# Designing a nanobody against a Frischella HAD-IA family hydrolase

The target, an HAD-IA family hydrolase from Frischella: MAIHEIKTKAFLFDMDGTLVDSRPVVENVLRKFSEKHNLELQKVIDYAHGRQSIDTATHFLGNNDFAMQEAKFLEREELLPQSLKLVKAMTGAKELLDLIDPNDWVLVTSASREIALERMKAAQLPIPKITVCAEDVTNGKPSPDGYLLAATKIDIPIQQCVVFEDAEAGIQAGINSGAQVLAVNGFVNNVPNSVYQVNSLDKITITHEQDFYRLSFTI

The starting nanobody, numbered sequentially along its chain: EVQLVESGGGLVQPGGSLRLSCAASGFTLSDYELAWFRQAPGKEREFVAESLNDDETYYGASVVGRFTMSRDDSKNTVYLQMNSLRAEDTAVYYCAADPLSSAGILSYYWGQGTLVTVSS

Co-folded model of the target and the binder:
């Protein structure tokens, strides 16, 4: 059993499936969407994971005003109080974030800013000082734009950052950005060989050294 | 026992108007998301309108600008005002309600439907 290490100056975290368990909420909303539009639920869930609501809506309904309306529907459903009550932190997320200086990490999410902040609050996780949300980028994951913008905002070269991701589109976005990528929480079956995979955040040890962080984990 | 009963359907000429009603019992409308769907013969059920929360209403592309959904919580009744009706609006219209915070399998409770026929 080999110990693997990553050295990094900054952390770029995906939210849903990475820090926050929002699957019950997302599945409920996508079930309604699928039923409303006569779509196969599993295909909708598989596509939507890690993507913006507008990307999901346009993929299944076409690129038109109706899809824009439906993207808004998805977001409004996710903000209902009864939906937010289902949101929880992923195992180890709070403990991991507590080891990182708040100035050294960025939340990078396909969710809108409103959803992102409400979910972090509902999960009782630290509110990020720096965010990149759906509104901040023209191209969503798997485009690297969000991660590249995050590195710019935190003023750290992308090659000195680590991306934490749980979804195929997000993992690809991280790879495309040139960052190191750590796939987490075990939701993706076929992670590229160039990417380490850890099944839970609580299996990662972080030490803050003078000029960088050292992450240690076994696979 | 949630029940939704639609009424107000009938025969109408193209360009005419109808108002559908959906009487709800067994629950309070303000605790539910409410919707109208329709199904023409030989076609899949089509989304018509949905009331999300208090005052946010969404419409299907084929009816936007012509149909208006509303509700009266004091009467536990949902309405669909249909104007400028066309032959393609001929369908059975269903009222639907989505209960609060359902982690369950069901997304909507459905009424029995009311037939609208648009014919010259």
């Amino acid at each position: 059993m080999a110990i693997h290490e990553i050295k990094t100056k900054a952390f770029l975290f995906d939210m849903d499936g990475t820090l926050v368990d929002s699957r019950p909420v997302v599945e409920n909303v996508l079930r309604k969407f699928s039923e409303k539009h006569n779509l196969e639920l599993q295909k909708v869930i598989d596509y939507a994971h890690g993507r913006q609501s507008i990307d999901t809506a346009t993929h299944f309904l076409g690129n038109n005003d109706f899809a824009m309306q439906e993207a808004k529907f998805l977001e409004r459903e996710e903000l209902l109080p009864q939906s937010l009550k289902l949101v929880k932190a992923m195992t180890g997320a709070k403990e991991l974030l507590d080891l990182i200086d708040p100035n050294d990490w960025v939340l990078v999410t396909s969710a809108s800013r409103e959803i992102a902040l409400e979910r972090m609050k509902a999960a009782q996780l630290p509110i990020p000082k720096i965010t990149v949300c759906a509104e901040d980028v023209t191209n969503g994951k798997p485009s690297p734009d969000g991660y590249l913008l995050a590195a710019t905002k935190i003023d750290i070269p992308i090659q000195q950052c680590v991306v934490f991701e749980d979804a195929e589109a997000g993992i690809q976005a991280g790879i495309n950005s040139g960052a190191q990528v750590l796939a987490v929480n075990g939701f993706v079956n076929n992670v590229p060989n160039s990417v380490y995979q850890v099944n839970s955040l609580d299996k990662i040890t972080i030490t803050h050294e003078q000029d960088f962080y050292r992450l240690s984990f076994t696979i | 026992e949630v029940q939704l009963v639609e009424s107000g359907g009938g025969l109408v000429q193209p360009g005419g108007s109808l108002r559908l009603s959906c009487a709800a019992s067994g629950f309070t409308l303000s605790d539910y998301e409410l919707a109208w769907f329709r199904q023409a013969p030989g076609k899949e059920r089509e989304f018509v309108a949905e009331s999300l929360n208090d005052d946010e209403t969404y419409y299907g592309a084929s009816v936007v600008g012509r149909f208006t959904m509303s509700r009266d919580d004091s009467k536990n009744t949902v309405y669909l005002q249909m104007n400028s009706l066309r032959a393609e609006d001929t369908a059975v219209y269903y009222c639907a309600a989505d209960p609060l915070s359902s982690a369950g399998i069901l997304s909507y409770y459905w009424g029995q439907g009311t037939l609208v026929t648009v014919s010259s």

All structures here are computed, so every effect on binding is a prediction and not a measurement.

## 1. S101L and S107T

What do S101L and S107T do in the binder's CDR3? Predicted binding is about unchanged. Leucine turns a glancing contact with target Q82 into steady packing, while threonine loses the serine's hydrogen bond to target E35. These effects may cancel, and the starting design remains the running best.

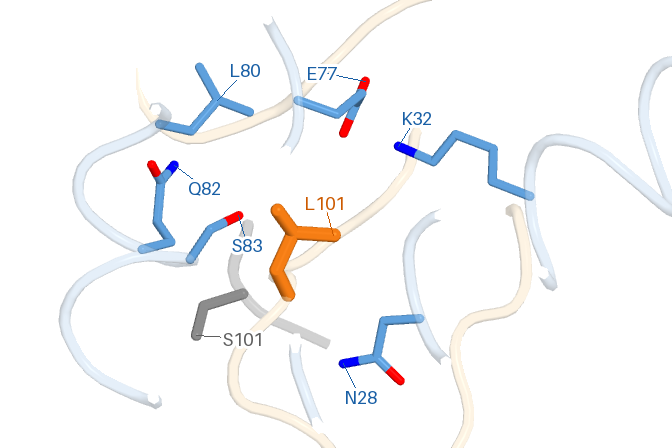
S101L near target N28, K32 and Q82, with the old side chain gray, the new one orange and target residues blue. These views use one predicted model apiece and draw its polar contacts as dashes; some don't hold up in repeat predictions, and the text doesn't count them.

## 2. L100V and A103Q

How does CDR3 take L100V with A103Q? This design is a comparable predicted binder and is not kept. Valine settles against target Q82, which leucine only grazed, but glutamine gives up alanine's faint contact with target N28.

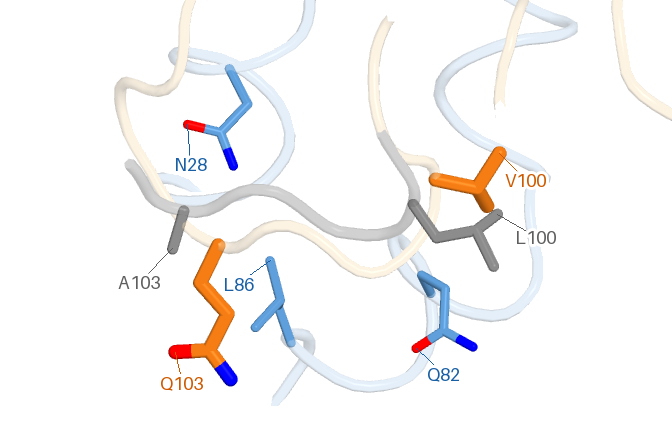
L100V and A103Q with target N28, Q82 and L86.

## 3. Y58P and S107D

What follows from Y58P in CDR2 and S107D in CDR3? The pair is predicted to impair binding. No reliable pose emerges, so any explanation rests on the old contacts. Proline removes a ring lying against target Q69 and K72, and aspartate puts negative charge where serine hydrogen-bonded to the acidic target E35. Either could be responsible.

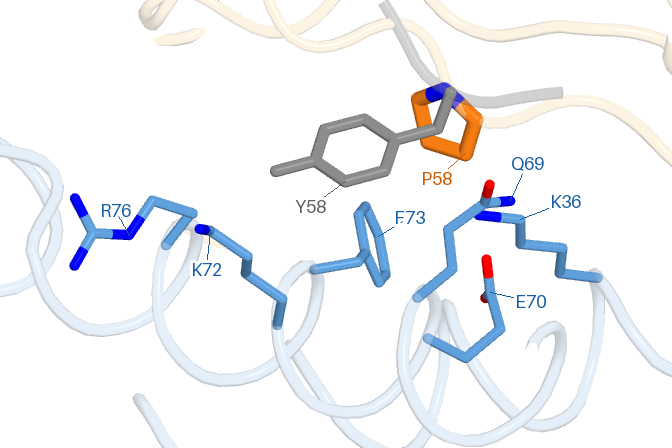
Y58P beside target Q69, K72, F73 and R76.

## 4. Y59H and S101R

What about Y59H in CDR2 with S101R in CDR3? The result is a poorer predicted binder, with an uncertain placement. Binder Y59 bonded to target Q69 through its backbone, which histidine could also do, and S101 only brushed target Q82. These contacts do not explain the loss.

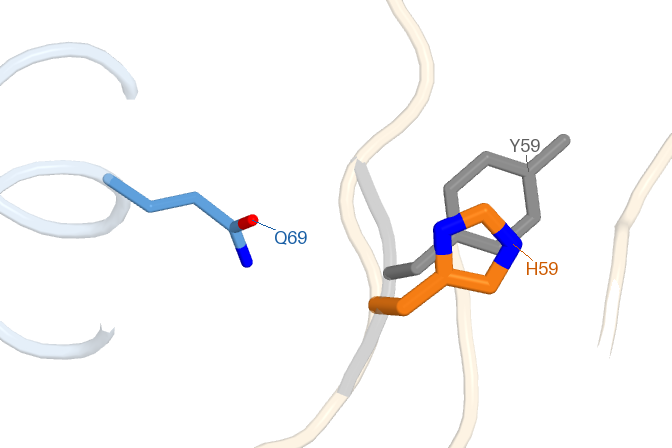
Y59H beside target Q69.

## 5. L52M and S101H

How does L52M in CDR2 fare alongside S101H? Together they are predicted to impair binding, and the complex cannot be modeled with confidence. Binder L52 rested against target R76, where a more flexible methionine may fit less snugly. The bulkier histidine near target Q82 is also a candidate.

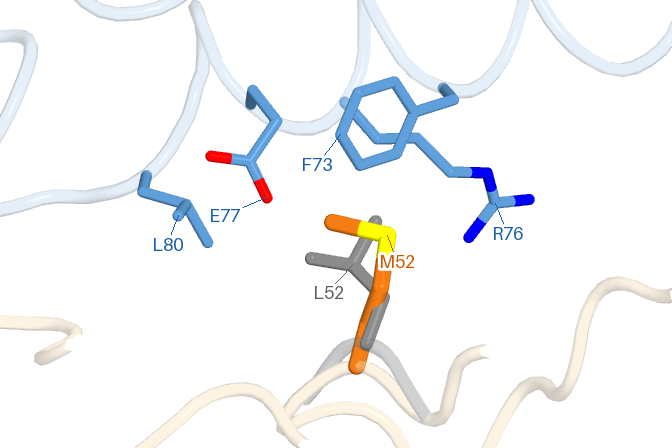
L52M with target F73, R76, E77 and L80.

## 6. Y59P and G104Q

What happens with Y59P and the CDR3 replacement G104Q? This design is a poorer predicted binder and has no dependable pose. Proline lacks a backbone NH and restricts the chain, which could disturb the backbone bond to target Q69. Glutamine also adds bulk where glycine skimmed target R31.

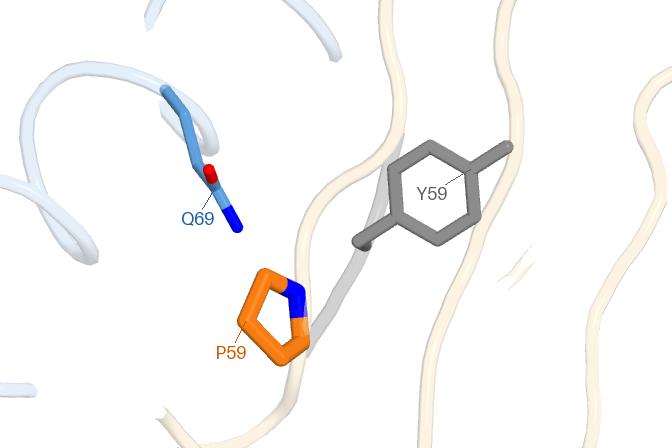
Y59P beside target Q69.

## 7. L52Q

What does L52Q do alone? It is predicted to impair binding. The new pose is uncertain, but this time the loss belongs to one position. Leucine offered a compact, nonpolar surface to target R76, whose long side chain is partly hydrocarbon, and a polar amide probably matches it less well.

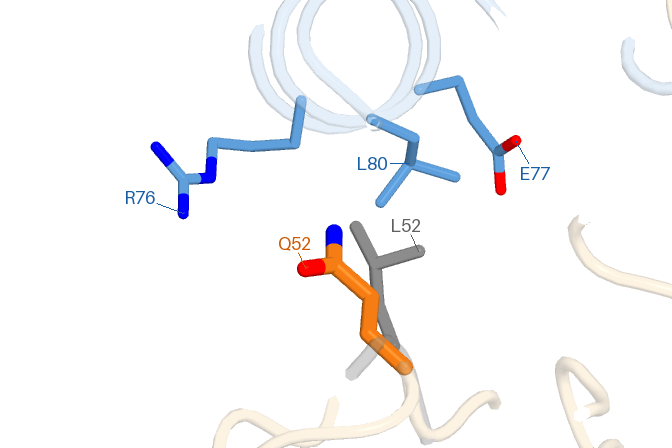
L52Q, laid onto the earlier design's pose, with target R76, E77 and L80.

## 8. G104S

What is the effect of G104S by itself? Predicted binding stays about level. The faint contact with target R31 disappears, while neighboring binder A103 comes to rest against target L86. A small side chain seems tolerable here, but the starting design is still the running best.

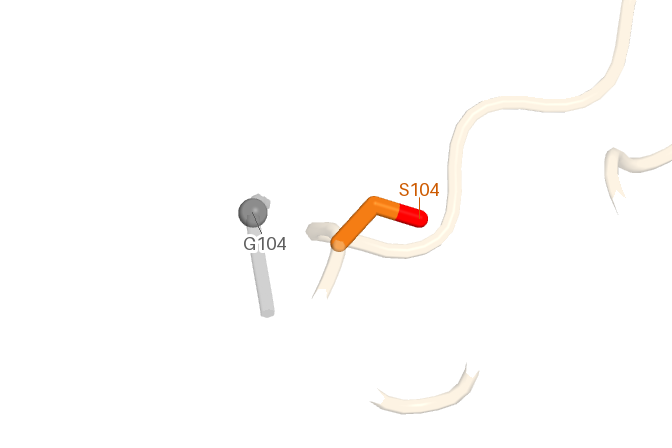
G104S, with no target residue close enough to be drawn.

## 9. E33G and G104W

How do E33G in CDR1 and G104W work together? They make a poorer predicted binder that finds no convincing pose. Glycine removes the salt bridge to target K32, though it also removes a negative charge near target E77. The lost bridge could be the cause, as could crowding by tryptophan near target R31.

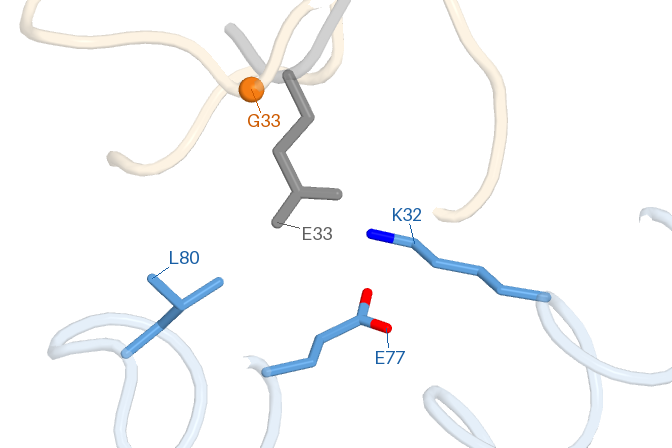
E33G with target K32, E77 and L80.

## 10. D98S

What comes of D98S in CDR3? It is predicted to improve binding greatly, and the design becomes the running best. Serine gives up the salt bridge to target K32 but still nestles against it. Elsewhere, binder G104 gains a backbone hydrogen bond to target N28, binder I105 meets target R31, and binder E33 touches target E77.

Target K32 already had an acidic partner in binder E33. A smaller, neutral residue at 98 may ease the crowding of negative charge and let CDR3 settle against the target's helix.

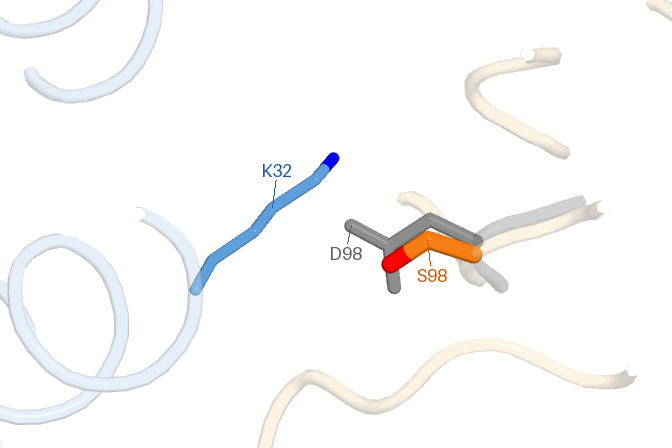
D98S beside target K32.

## 11. Y58P and G104L

With S98 in place, what do Y58P and G104L do? The design is a far poorer predicted binder, without a trustworthy pose. Proline removes the ring that now covers target Q69 and F73. Leucine may distort the turn where the backbone of binder G104 bonds to target N28. Their effects cannot be separated.

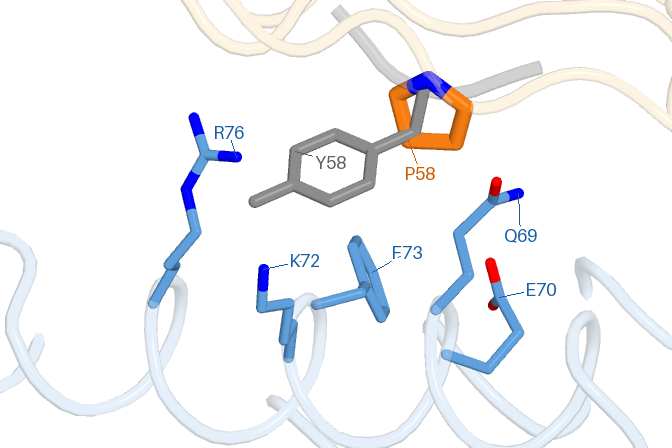
Y58P with target Q69, K72, F73 and R76.

## 12. Y32N and P99L

What about Y32N in CDR1 with P99L in CDR3? This is a better predicted binder, and both replacements enter the running best. Neither position touches the target steadily, before or after. However, binder L106 gains a backbone hydrogen bond to target N28 and leans on target K32. The benefit is probably indirect, through loop shape, and neither replacement can be credited alone.

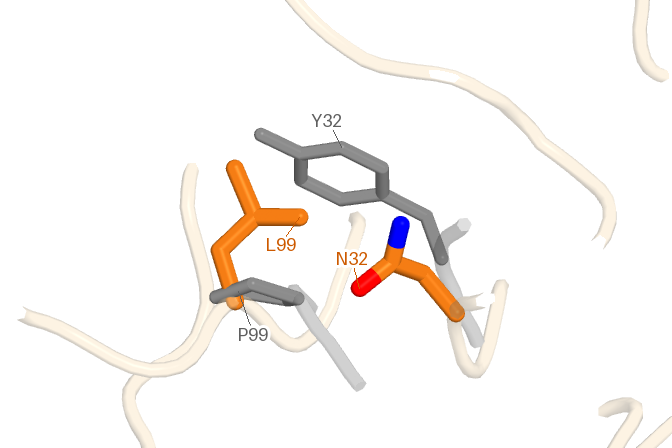
P99L and Y32N, with no target residue close enough to be drawn.

## 13. L52P

How does the running best respond to L52P? The replacement is predicted to impair binding. Leucine spans target F73, R76 and E77, whereas proline reaches only target L80. Binder E33 also loses its packing against target E77, and a new contact between binder L100 and target L86 does not compensate. Leucine's reach appears to matter as well as its nonpolar character.

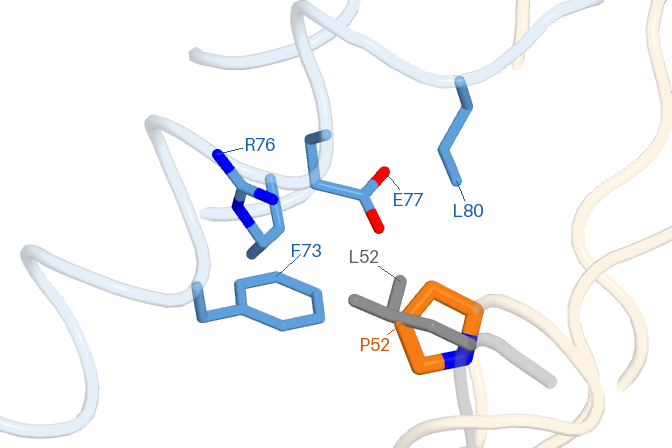
L52P with target F73, R76, E77 and L80.

## 14. E50H and Y59M

What results from E50H and Y59M, both in CDR2? They are predicted to impair binding severely, leaving the pose unresolved. Binder E50 formed salt bridges with target K32 and K36 and lay against target F73. A mostly neutral histidine cannot replace that charge. This is a plausible cause, though methionine might also disturb the backbone bond to target Q69.

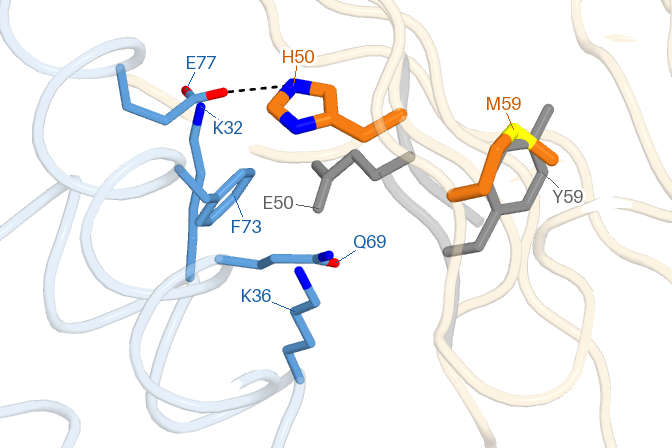
E50H and Y59M with target K32, K36, Q69, F73 and E77.

## 15. Y58F and Y108N

Where do Y58F and the CDR3 replacement Y108N lead? Predicted binding holds roughly steady, so neither is kept. Phenylalanine retains target Q69 and F73 and adds K72 and R76, suggesting that the tyrosine hydroxyl is dispensable. Asparagine trades tyrosine's packing against target K32 and E35 for a hydrogen bond to E35.

Binder E56 gains packing with target R76, while binder E33, F47 and S98 lose theirs with target E77, F66 and K32, respectively. Gains and losses seem to balance.

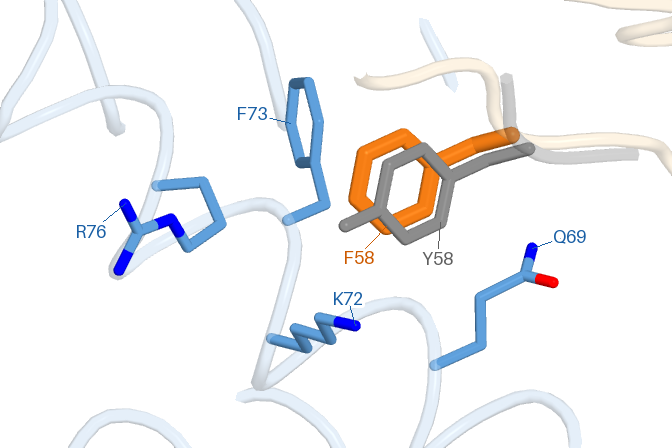
Y58F with target Q69, K72, F73 and R76.

## 16. Y58I and S98R

What happens when Y58I accompanies S98R? The outcome is a much poorer predicted binder that cannot be placed reliably. Isoleucine lacks the flat ring that lay over target Q69 and F73. Arginine brings bulk and positive charge to the spot where serine hydrogen-bonds to the positive target K32. Both could contribute.

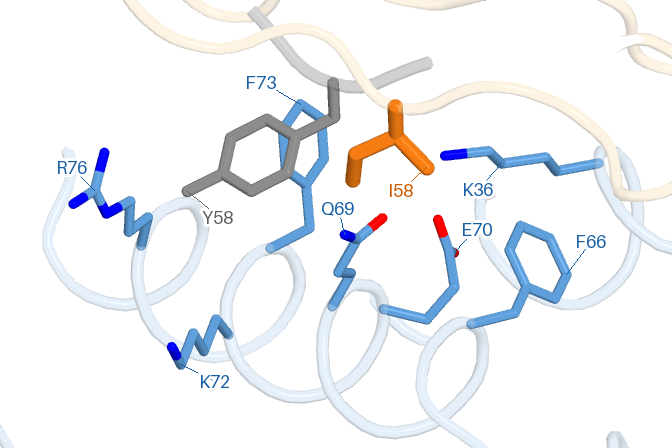
Y58I with target Q69, K72, F73 and R76.

## 17. L100E

What does L100E do in CDR3? It is predicted to impair binding. Leucine made only light contact with target N28, Q82 and K85, and glutamate forms a salt bridge with K85. Yet binder G104 loses its backbone bond to target N28, and binder E33 its packing against target E77. The new bridge may pull the loop from a better position.

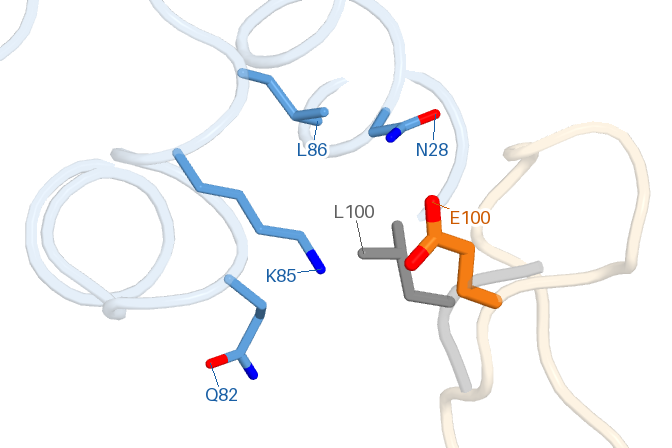
L100E with target N28, Q82, K85 and L86.

## What this target wants from a binder

The best design overall is design 12, carrying Y32N, D98S and P99L: EVQLVESGGGLVQPGGSLRLSCAASGFTLSDNELAWFRQAPGKEREFVAESLNDDETYYGASVVGRFTMSRDDSKNTVYLQMNSLRAEDTAVYYCAASLLSSAGILSYYWGQGTLVTVSS

It is a far better predicted binder than the start, although its modeled interface is only moderately confident.

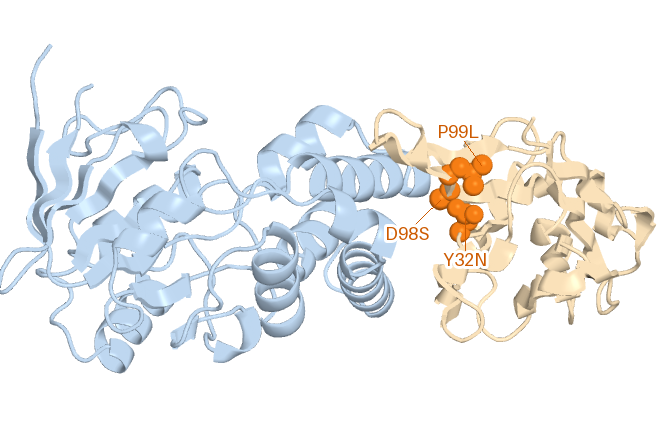
The final complex, with the target pale blue, the binder pale orange and side chains that differ from the start as orange spheres.

The predictions favor acidic residues at binder 33 and 50, facing target K32 and, for E50, K36, even though target E77 is close. At binder 98 they favor a small, neutral serine. Binder N32 and L99, supported only as a pair, seem to help CDR3 lie along the same helix, where the backbones of G104 and L106 bond to target N28 and Y108 covers target K32 and E35.

Along the helix bearing target Q69, F73 and R76, the predictions favor leucine at binder 52 and an aromatic ring at 58, with the backbone of Y59 bonded to Q69. Binder E56 pairs with target R76, framework F37 and F47 rest against target K36, and E44 and R45 meet target N38, though these positions are never varied.

The clearest replacements to avoid are glutamine or proline at binder 52 and glutamate at 100, along with a return to aspartate at 98. Proline at 58 or 59, bulky residues at 104 and arginine at 98 are also suspect, but appear only in combinations. In these models, a salt bridge is not worth having if it costs CDR3 its fit against the target.